# Fitting an antibody to a DUF4287 protein

How can one antibody satisfy a surface where charged side chains, exposed backbone and hydrophobic groups lie close together? Burying a polar group costs it its water, while covering a nonpolar one calls for a matching shape. Here that surface belongs to a DUF4287 domain-containing protein, and the binder is an antibody Fv. All structures and effects below are computed predictions, untested by experiment.

Target: MSFQAYLDNIQTKTGKTPADFRTLAAKKGLAGPKGLLPGIKAGDVIAWLKQDFDLGHGHSMAIVALLKGMKKEGDK

Starting design: VH: QVQLVQSGAEVKKPGSSVKVSCKASGGDFSRSRIHWVRQAPGQGLEYLGYIRVTTGKTNYNEKFKGRVTITADKSTSTAYMELSSLRSEDTAVYYCARTDNGKTGYQDYYWGQGTMVTVSS VL: DVVMTQSPLSLPVTLGQPASISCRSSQSLDDMFGGADLYWFQQRPGQSPRRLIYKVSNRFSGVPDRFSGSGSGTDFTLKISRVEAEDVGVYYCMQEDFGLLTFGQGTKLEIK

The two are predicted to dock like this:
């Protein structure tokens, strides 16, 4: 499954786009334009995503990668 | 510590509905998910769906969409599962299972004692 | 839709001997980040299910170390290194997808 396929599946199941997750993570104090905020770990983001969106391990890690700028929309 | 206590056994006629309760104690119910799973006599586990207690949002197994309704009452720490249009094939033990998103991001699973629902004419 | 298939469905084992239970998914459960949302549960006779393993190989708290999980892709295994009398029951693998659960049909472990 490609990275974009993960994002598509998340949007189908949650109604949230990659841009929505960037906005929500910023509102939660988890991430900003430069990646995760100081003191925020991948586990904190994963816990939020499981709590609020029922994302499993792969889908949670996909959003972590997105927020850290390691992956983006359109990537394989 | 975490405990789930379900309502007592039920005997129902075909075409009627049943509502099973699941009272939680321990942990933080308002942050939990409550799943419902059934087990027909001599059979395996079959999933019905869950409720995210925080928001009241539900997600159901497609097989049961239209017949199952799952709700939660934060004030009494109780979840409910209602199954309508009952058939003899719905005869089963119904379990609630609670998951809390723990500190490590994995889901903890705690199960109720089960509620026998018998559907007979 | 993912289907979870266990084998064997019935597993007689001599006390003190190892047991191995297979679970196969209709689709790969591997994610691109090296994980899978695969769980194992135990149901003793007359009891509710009890958690054993999360994320393929991680034991829940209080689960004896004679229980271990392994596998990847479509093939997963629960092993009991030395079966004890209290291990009698039915074992289920389970996959989680957006909070929805899918169970295997169960493997009944019996002493003998």

Antibody residues are marked heavy or light and numbered sequentially along each chain. Each variant is built on, and compared with, the working design, meaning the best so far.

## 1. Heavy 101 and 104, light 100

Heavy Asn101 in CDR-H3 rests against target Lys50; heavy Thr104 and light Leu100 make no lasting contact. How is binding affected by mutating Asn101 to Val, Thr104 to Ser and Leu100 to Met?

Positively, the model predicts, and this becomes the working design. Val101 covers target Ala47, Lys50 and Gln51, Ser104 grazes Gly43 and Ile46, and Met100 stays free. Valine plausibly suits the helix's nonpolar atoms, though its effect is not isolated.

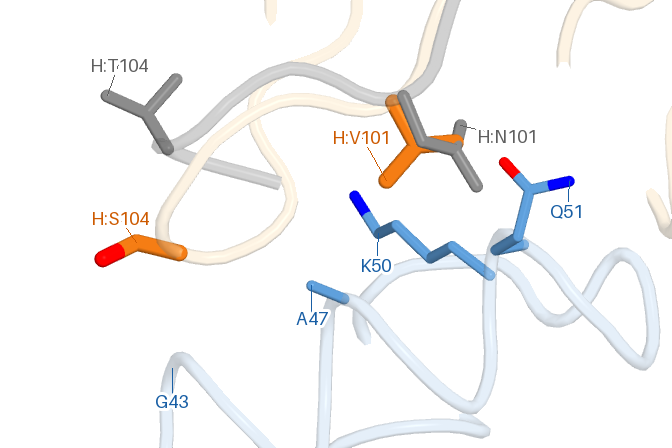
Heavy Asn101 to Val and Thr104 to Ser near target Gly43, Ala47, Lys50 and Gln51, with old side chains gray, new ones orange and the target blue. Here and below, any dashes link polar atoms that lie close in one sampled model; the description keeps to bonds found in a majority of the models.

## 2. Heavy 101 and 105

Heavy Val101 covers that helix, and heavy Gly105 hydrogen-bonds through its backbone to target Lys50. Should Val101 to Asn with Gly105 to Pro be avoided?

Yes, predicted binding drops. Proline keeps the bond and reaches target Ile46, but asparagine gives up Ala47 and Gln51, a possible cause.

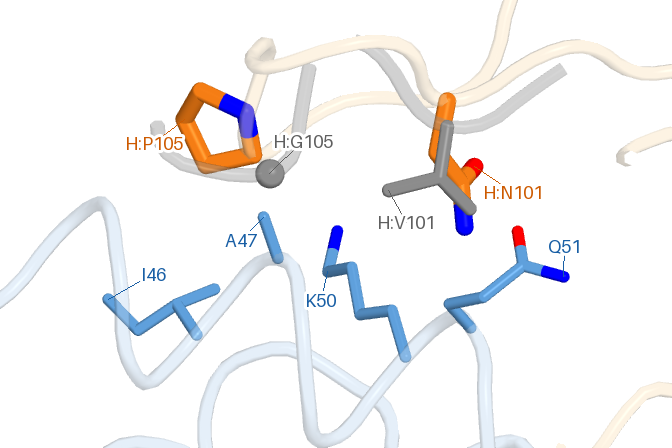
Heavy Val101 to Asn and Gly105 to Pro near target Ile46, Ala47, Lys50 and Gln51.

## 3. Heavy 31, light 32

Heavy Arg31 in CDR-H1 contacts target Gln51; light Met32 in CDR-L1 lies against target Phe3 and Tyr6. Is Arg31 to Asn with Met32 to Trp a downgrade?

Yes, a large predicted one. The antibody cannot be placed reliably, so crowding by tryptophan is only a guess.

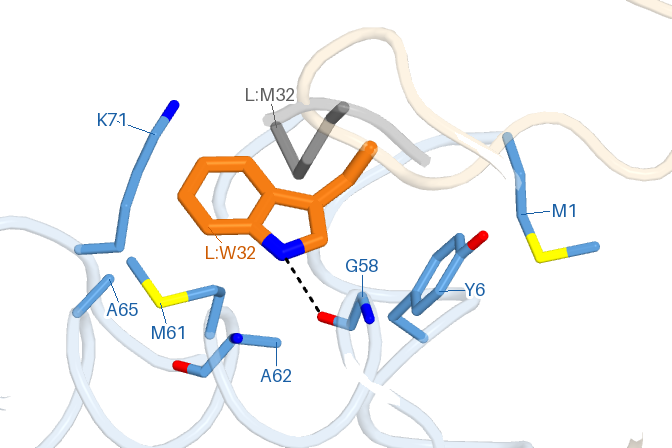
Light Met32 to Trp near target Tyr6, Met61 and Ala62.

## 4. Heavy 33, 54 and 57

Heavy Arg33 forms a salt bridge with target Asp54. In CDR-H2, heavy Thr54 hydrogen-bonds to target Gln51, and heavy Lys57 brushes target Lys13. How do Arg33 to Ala, Thr54 to Ser and Lys57 to Arg affect binding?

Hardly at all in the prediction, so the working design stands. Ser54 keeps its bond. Ala33 loses the bridge, but Arg57 forms one with Asp54, and light Glu96 pairs with target Lys50, probably compensating.

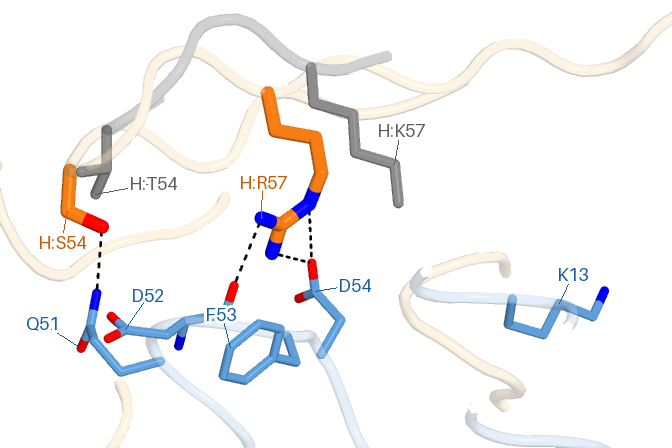
Heavy Lys57 to Arg and Thr54 to Ser near target Gln51, Asp52, Phe53 and Asp54.

## 5. Light 31 and 98

Light Asp31 touches target Tyr6 and Gly58; light Phe98 in CDR-L3 nestles among target Ile10, Lys13, Leu55 and His59. Should we avoid Asp31 to Met with Phe98 to Glu?

Yes, computed binding falls sharply, and no dependable arrangement emerges. Placing a charge in a largely nonpolar patch may be costly.

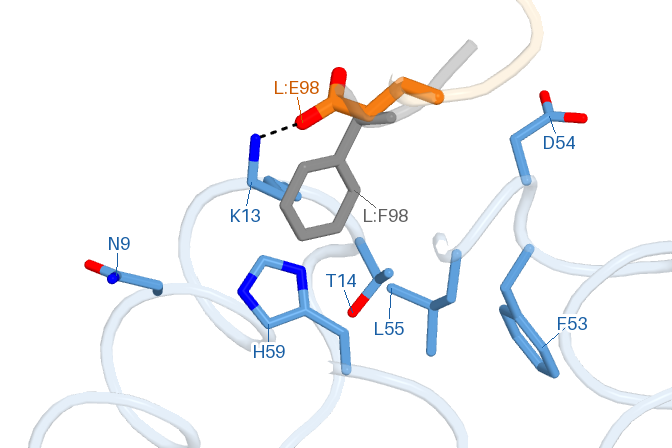
Light Phe98 to Glu near target Lys13, Leu55 and His59.

## 6. Heavy 54 and 55, light 101

Heavy Thr54 bonds to target Gln51, while heavy Thr55 and light Leu101 have no stable target partner. Is the variant with Thr54 to Ser, Thr55 to His and Leu101 to Trp a step down?

No, it is a predicted upgrade and is carried forward. None of the new residues holds the target steadily, so contacts leave the gain unexplained.

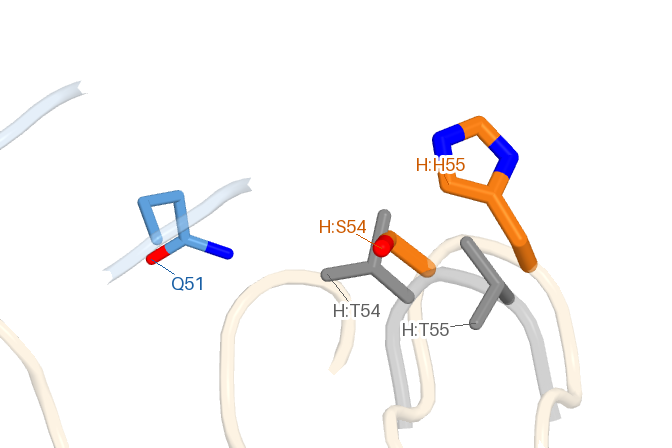
Heavy Thr54 to Ser and Thr55 to His near target Gln51.

## 7. Heavy 31 and 105

The backbones of heavy Arg31 and Gly105 bond to target Gln51 and Lys50, respectively. How does binding respond to Arg31 to Lys with Gly105 to Arg?

Very badly, in the model. Arg105 adds contact with target Ile46 and His57, but heavy Lys31 and Arg33 both lack the earlier hydrogen bonds to Gln51. The added bulk may shift the loops.

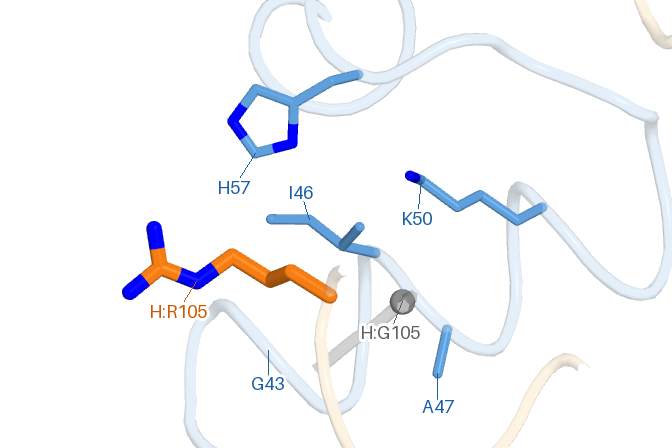
Heavy Gly105 to Arg near target Ile46, Lys50 and His57.

## 8. Heavy 31 and 33, light 97

Heavy Arg31 bonds to target Gln51, heavy Arg33 holds target Asp54 and nearby backbone, and light Asp97 skims target Lys13 and His59. Should the combination of Arg31 to Tyr, Arg33 to Asn and Asp97 to Ser be avoided?

Yes, expected binding plunges. Tyr31 merely rests on Gln51, and Ser97 loses contact. Asn33 hydrogen-bonds to Asp54, probably a poor substitute when no new salt bridge compensates.

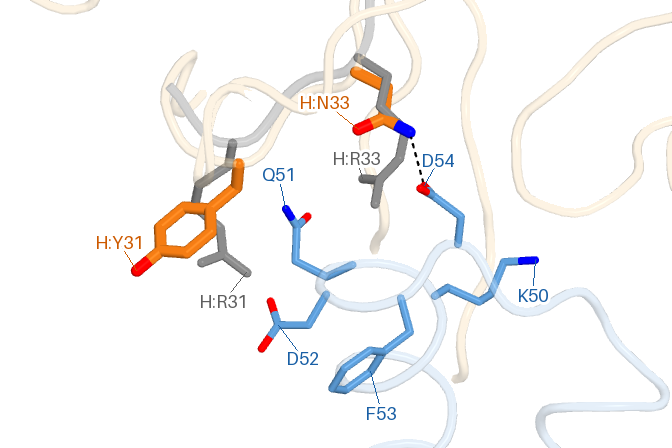
Heavy Arg33 to Asn and Arg31 to Tyr near target Lys50, Gln51 and Asp54.

## 9. Heavy 33 and 52, light 31

Heavy Arg33 and Arg52 both pair with target Asp54; light Asp31 meets target Tyr6 and Gly58. Do Arg33 to Tyr, Arg52 to Tyr and Asp31 to Trp amount to a downgrade?

Yes, a severe computed one, with no trustworthy placement. Leaving Asp54 without its positive partners is a likely contributor.

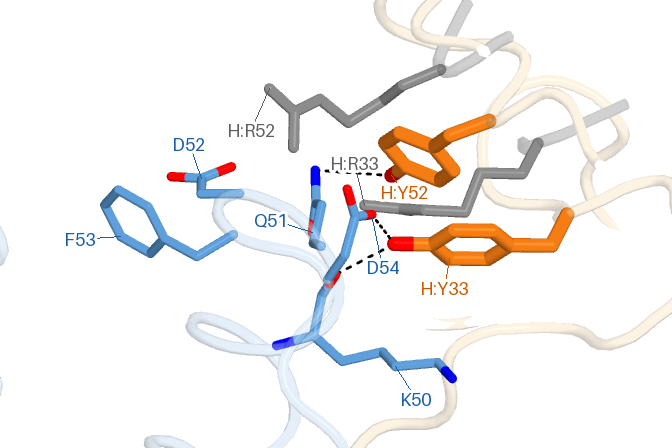
Heavy Arg33 to Tyr and Arg52 to Tyr near target Gln51, Asp52 and Asp54.

## 10. Heavy 105, light 55 and 98

Heavy Gly105 bonds to target Lys50, light Lys55 in CDR-L2 leans on target His57, and light Phe98 covers the patch around target Leu55. How is binding affected by Gly105 to Arg, Lys55 to Asn and Phe98 to His?

It is predicted to suffer greatly. Arg105 gains a salt bridge to target Asp44, but Asn55 scarcely reaches His57, and His98 retains only target Lys13. Lost nonpolar contact may outweigh the new bridge.

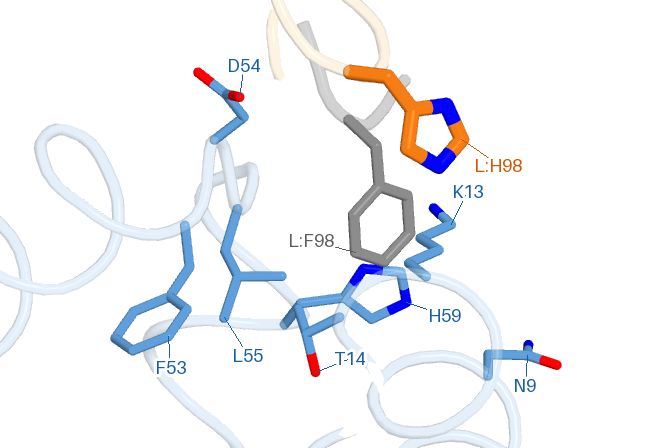
Light Phe98 to His near target Lys13, Leu55 and His59.

## 11. Heavy 57, light 30

Heavy Lys57 now has no lasting contact, and light Asp30 grazes target Tyr6. Should Lys57 to Arg with Asp30 to Ser be avoided?

No, the pair boosts predicted binding and joins the working design. Ser30 still grazes Tyr6, and Arg57 only brushes target Asp52 and Phe53, so the contacts explain little.

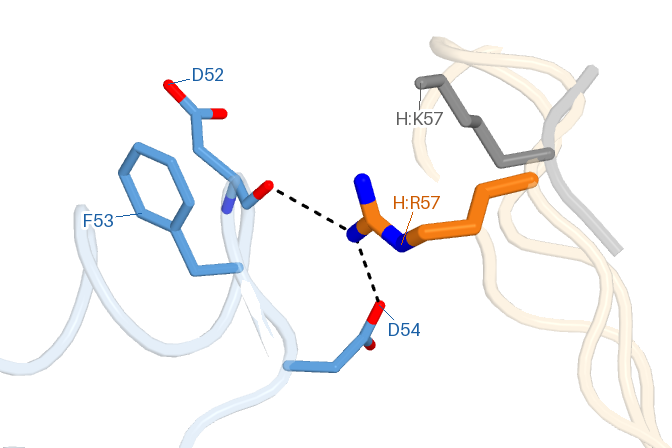
Heavy Lys57 to Arg near target Asp52, Phe53 and Asp54.

## 12. Heavy 33, light 97 and 99

Target Asp54 pairs with heavy Arg33 and bonds backbone to backbone with light Gly99; light Asp97 skims target His59. Should Arg33 to Lys, Asp97 to Gly and Gly99 to Leu count as a downgrade?

Yes, a steep one in the model. Gly97 loses contact, and Lys33 and Leu99 hardly reach Asp54. Keeping the charge seems insufficient without the bonding geometry.

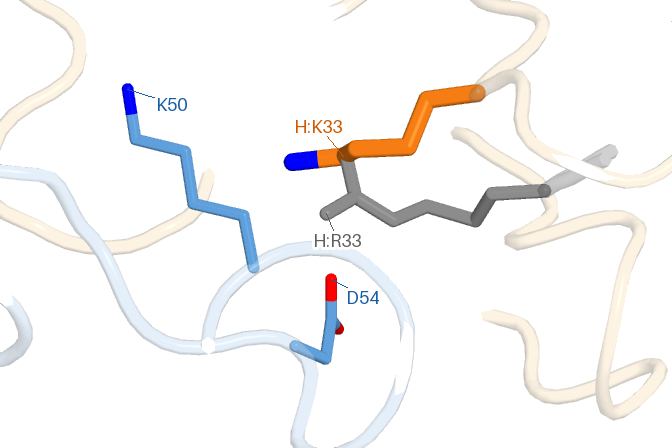
Heavy Arg33 to Lys near target Lys50 and Asp54.

## 13. Light 33 and 37

Light Phe33 lies over target Gly58, Met61 and Ala62; light Asp37 bonds to the backbone of target His57. What do Phe33 to His and Asp37 to Lys do to binding?

They are predicted to weaken it greatly, leaving the complex's geometry uncertain. Histidine is more polar and lysine's charged side chain cannot accept a hydrogen bond, so either could contribute.

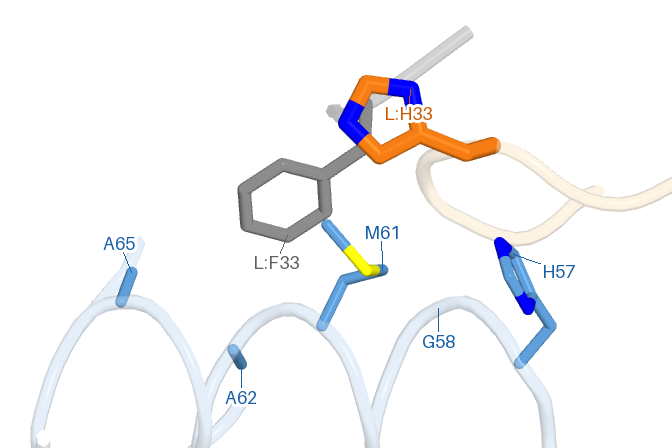
Light Phe33 to His near target Gly58, Met61 and Ala62.

## 14. Heavy 52, light 98

Heavy Arg52 holds target Asp54 and the Gln51 backbone; light Phe98 contacts target Ile10, Lys13, Leu55 and His59. Is Arg52 to Lys with Phe98 to Val best avoided?

Yes, modelled binding drops heavily. Lys52 keeps the backbone bond but loses the salt bridge, and Val98, apparently too small, reaches only Lys13 and Asp54.

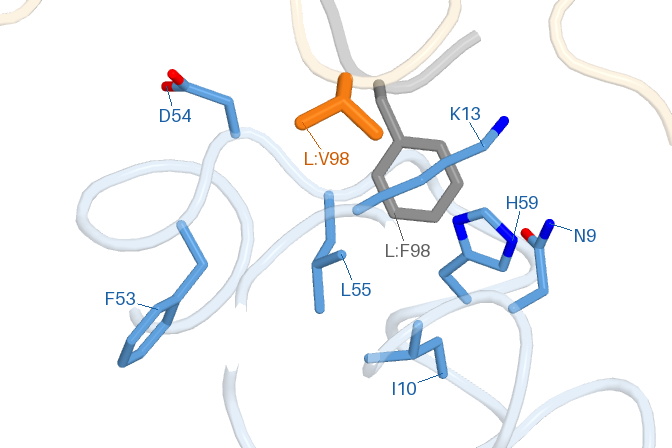
Light Phe98 to Val near target Ile10, Lys13, Leu55 and His59.

## 15. Light 30, 33 and 99

Light Ser30 brushes target Tyr6, light Phe33 covers the helix around target Met61, and light Gly99 bonds to target Asp54. Are Ser30 to Arg, Phe33 to Ile and Gly99 to Ser together a downgrade?

Yes, a major predicted one. Arg30 bonds through its backbone to Tyr6 and Ser99 bonds to Asp54, but Ile33 retains only Met61. A flat ring may fit this helix better.

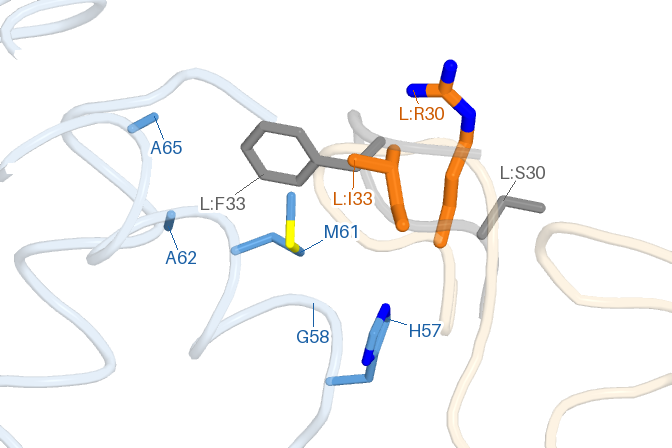
Light Phe33 to Ile and Ser30 to Arg with target Gly58, Met61 and Ala62.

## What this target wants

Variant 11 is the overall best, predicted to bind far better than the start, with a confidently modelled interface. It carries heavy Ser54, His55, Arg57, Val101 and Ser104, and light Ser30, Met100 and Trp101.

Final design: VH: QVQLVQSGAEVKKPGSSVKVSCKASGGDFSRSRIHWVRQAPGQGLEYLGYIRVSHGRTNYNEKFKGRVTITADKSTSTAYMELSSLRSEDTAVYYCARTDVGKSGYQDYYWGQGTMVTVSS VL: DVVMTQSPLSLPVTLGQPASISCRSSQSLSDMFGGADLYWFQQRPGQSPRRLIYKVSNRFSGVPDRFSGSGSGTDFTLKISRVEAEDVGVYYCMQEDFGMWTFGQGTKLEIK

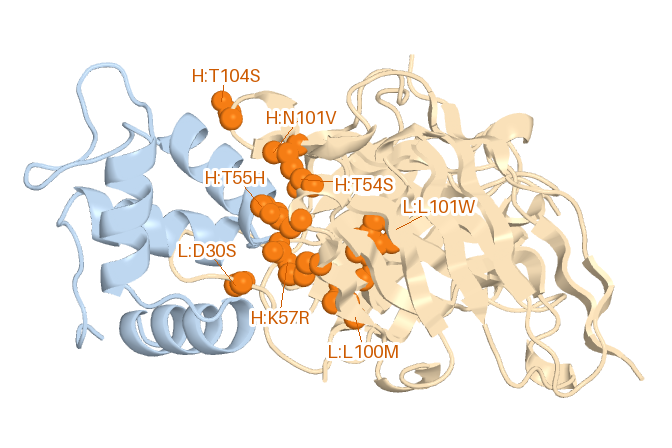
The final complex, with target pale blue, binder pale orange and mutated side chains as orange spheres.

The predictions favor arginines around target Asp54, here heavy Arg33 and Arg52, although heavy Arg57 may substitute for Arg33. They favor nonpolar rings at light 33, over target Gly58, Met61 and Ala62, and at light 98, beside target Ile10 and Leu55. Aliphatic side chains appear to suit heavy 101, against target Ala47 and Lys50, and light 32, against target Phe3 and Tyr6. Light Asp37 and the backbones of heavy Arg31, heavy Gly105 and light Gly99 supply hydrogen bonds.

Because the mutations come in groups, each preference is an inference. On that footing, the predictions disfavor replacing those glycines, making either ring polar or branched, and removing an arginine from target Asp54 without supplying another.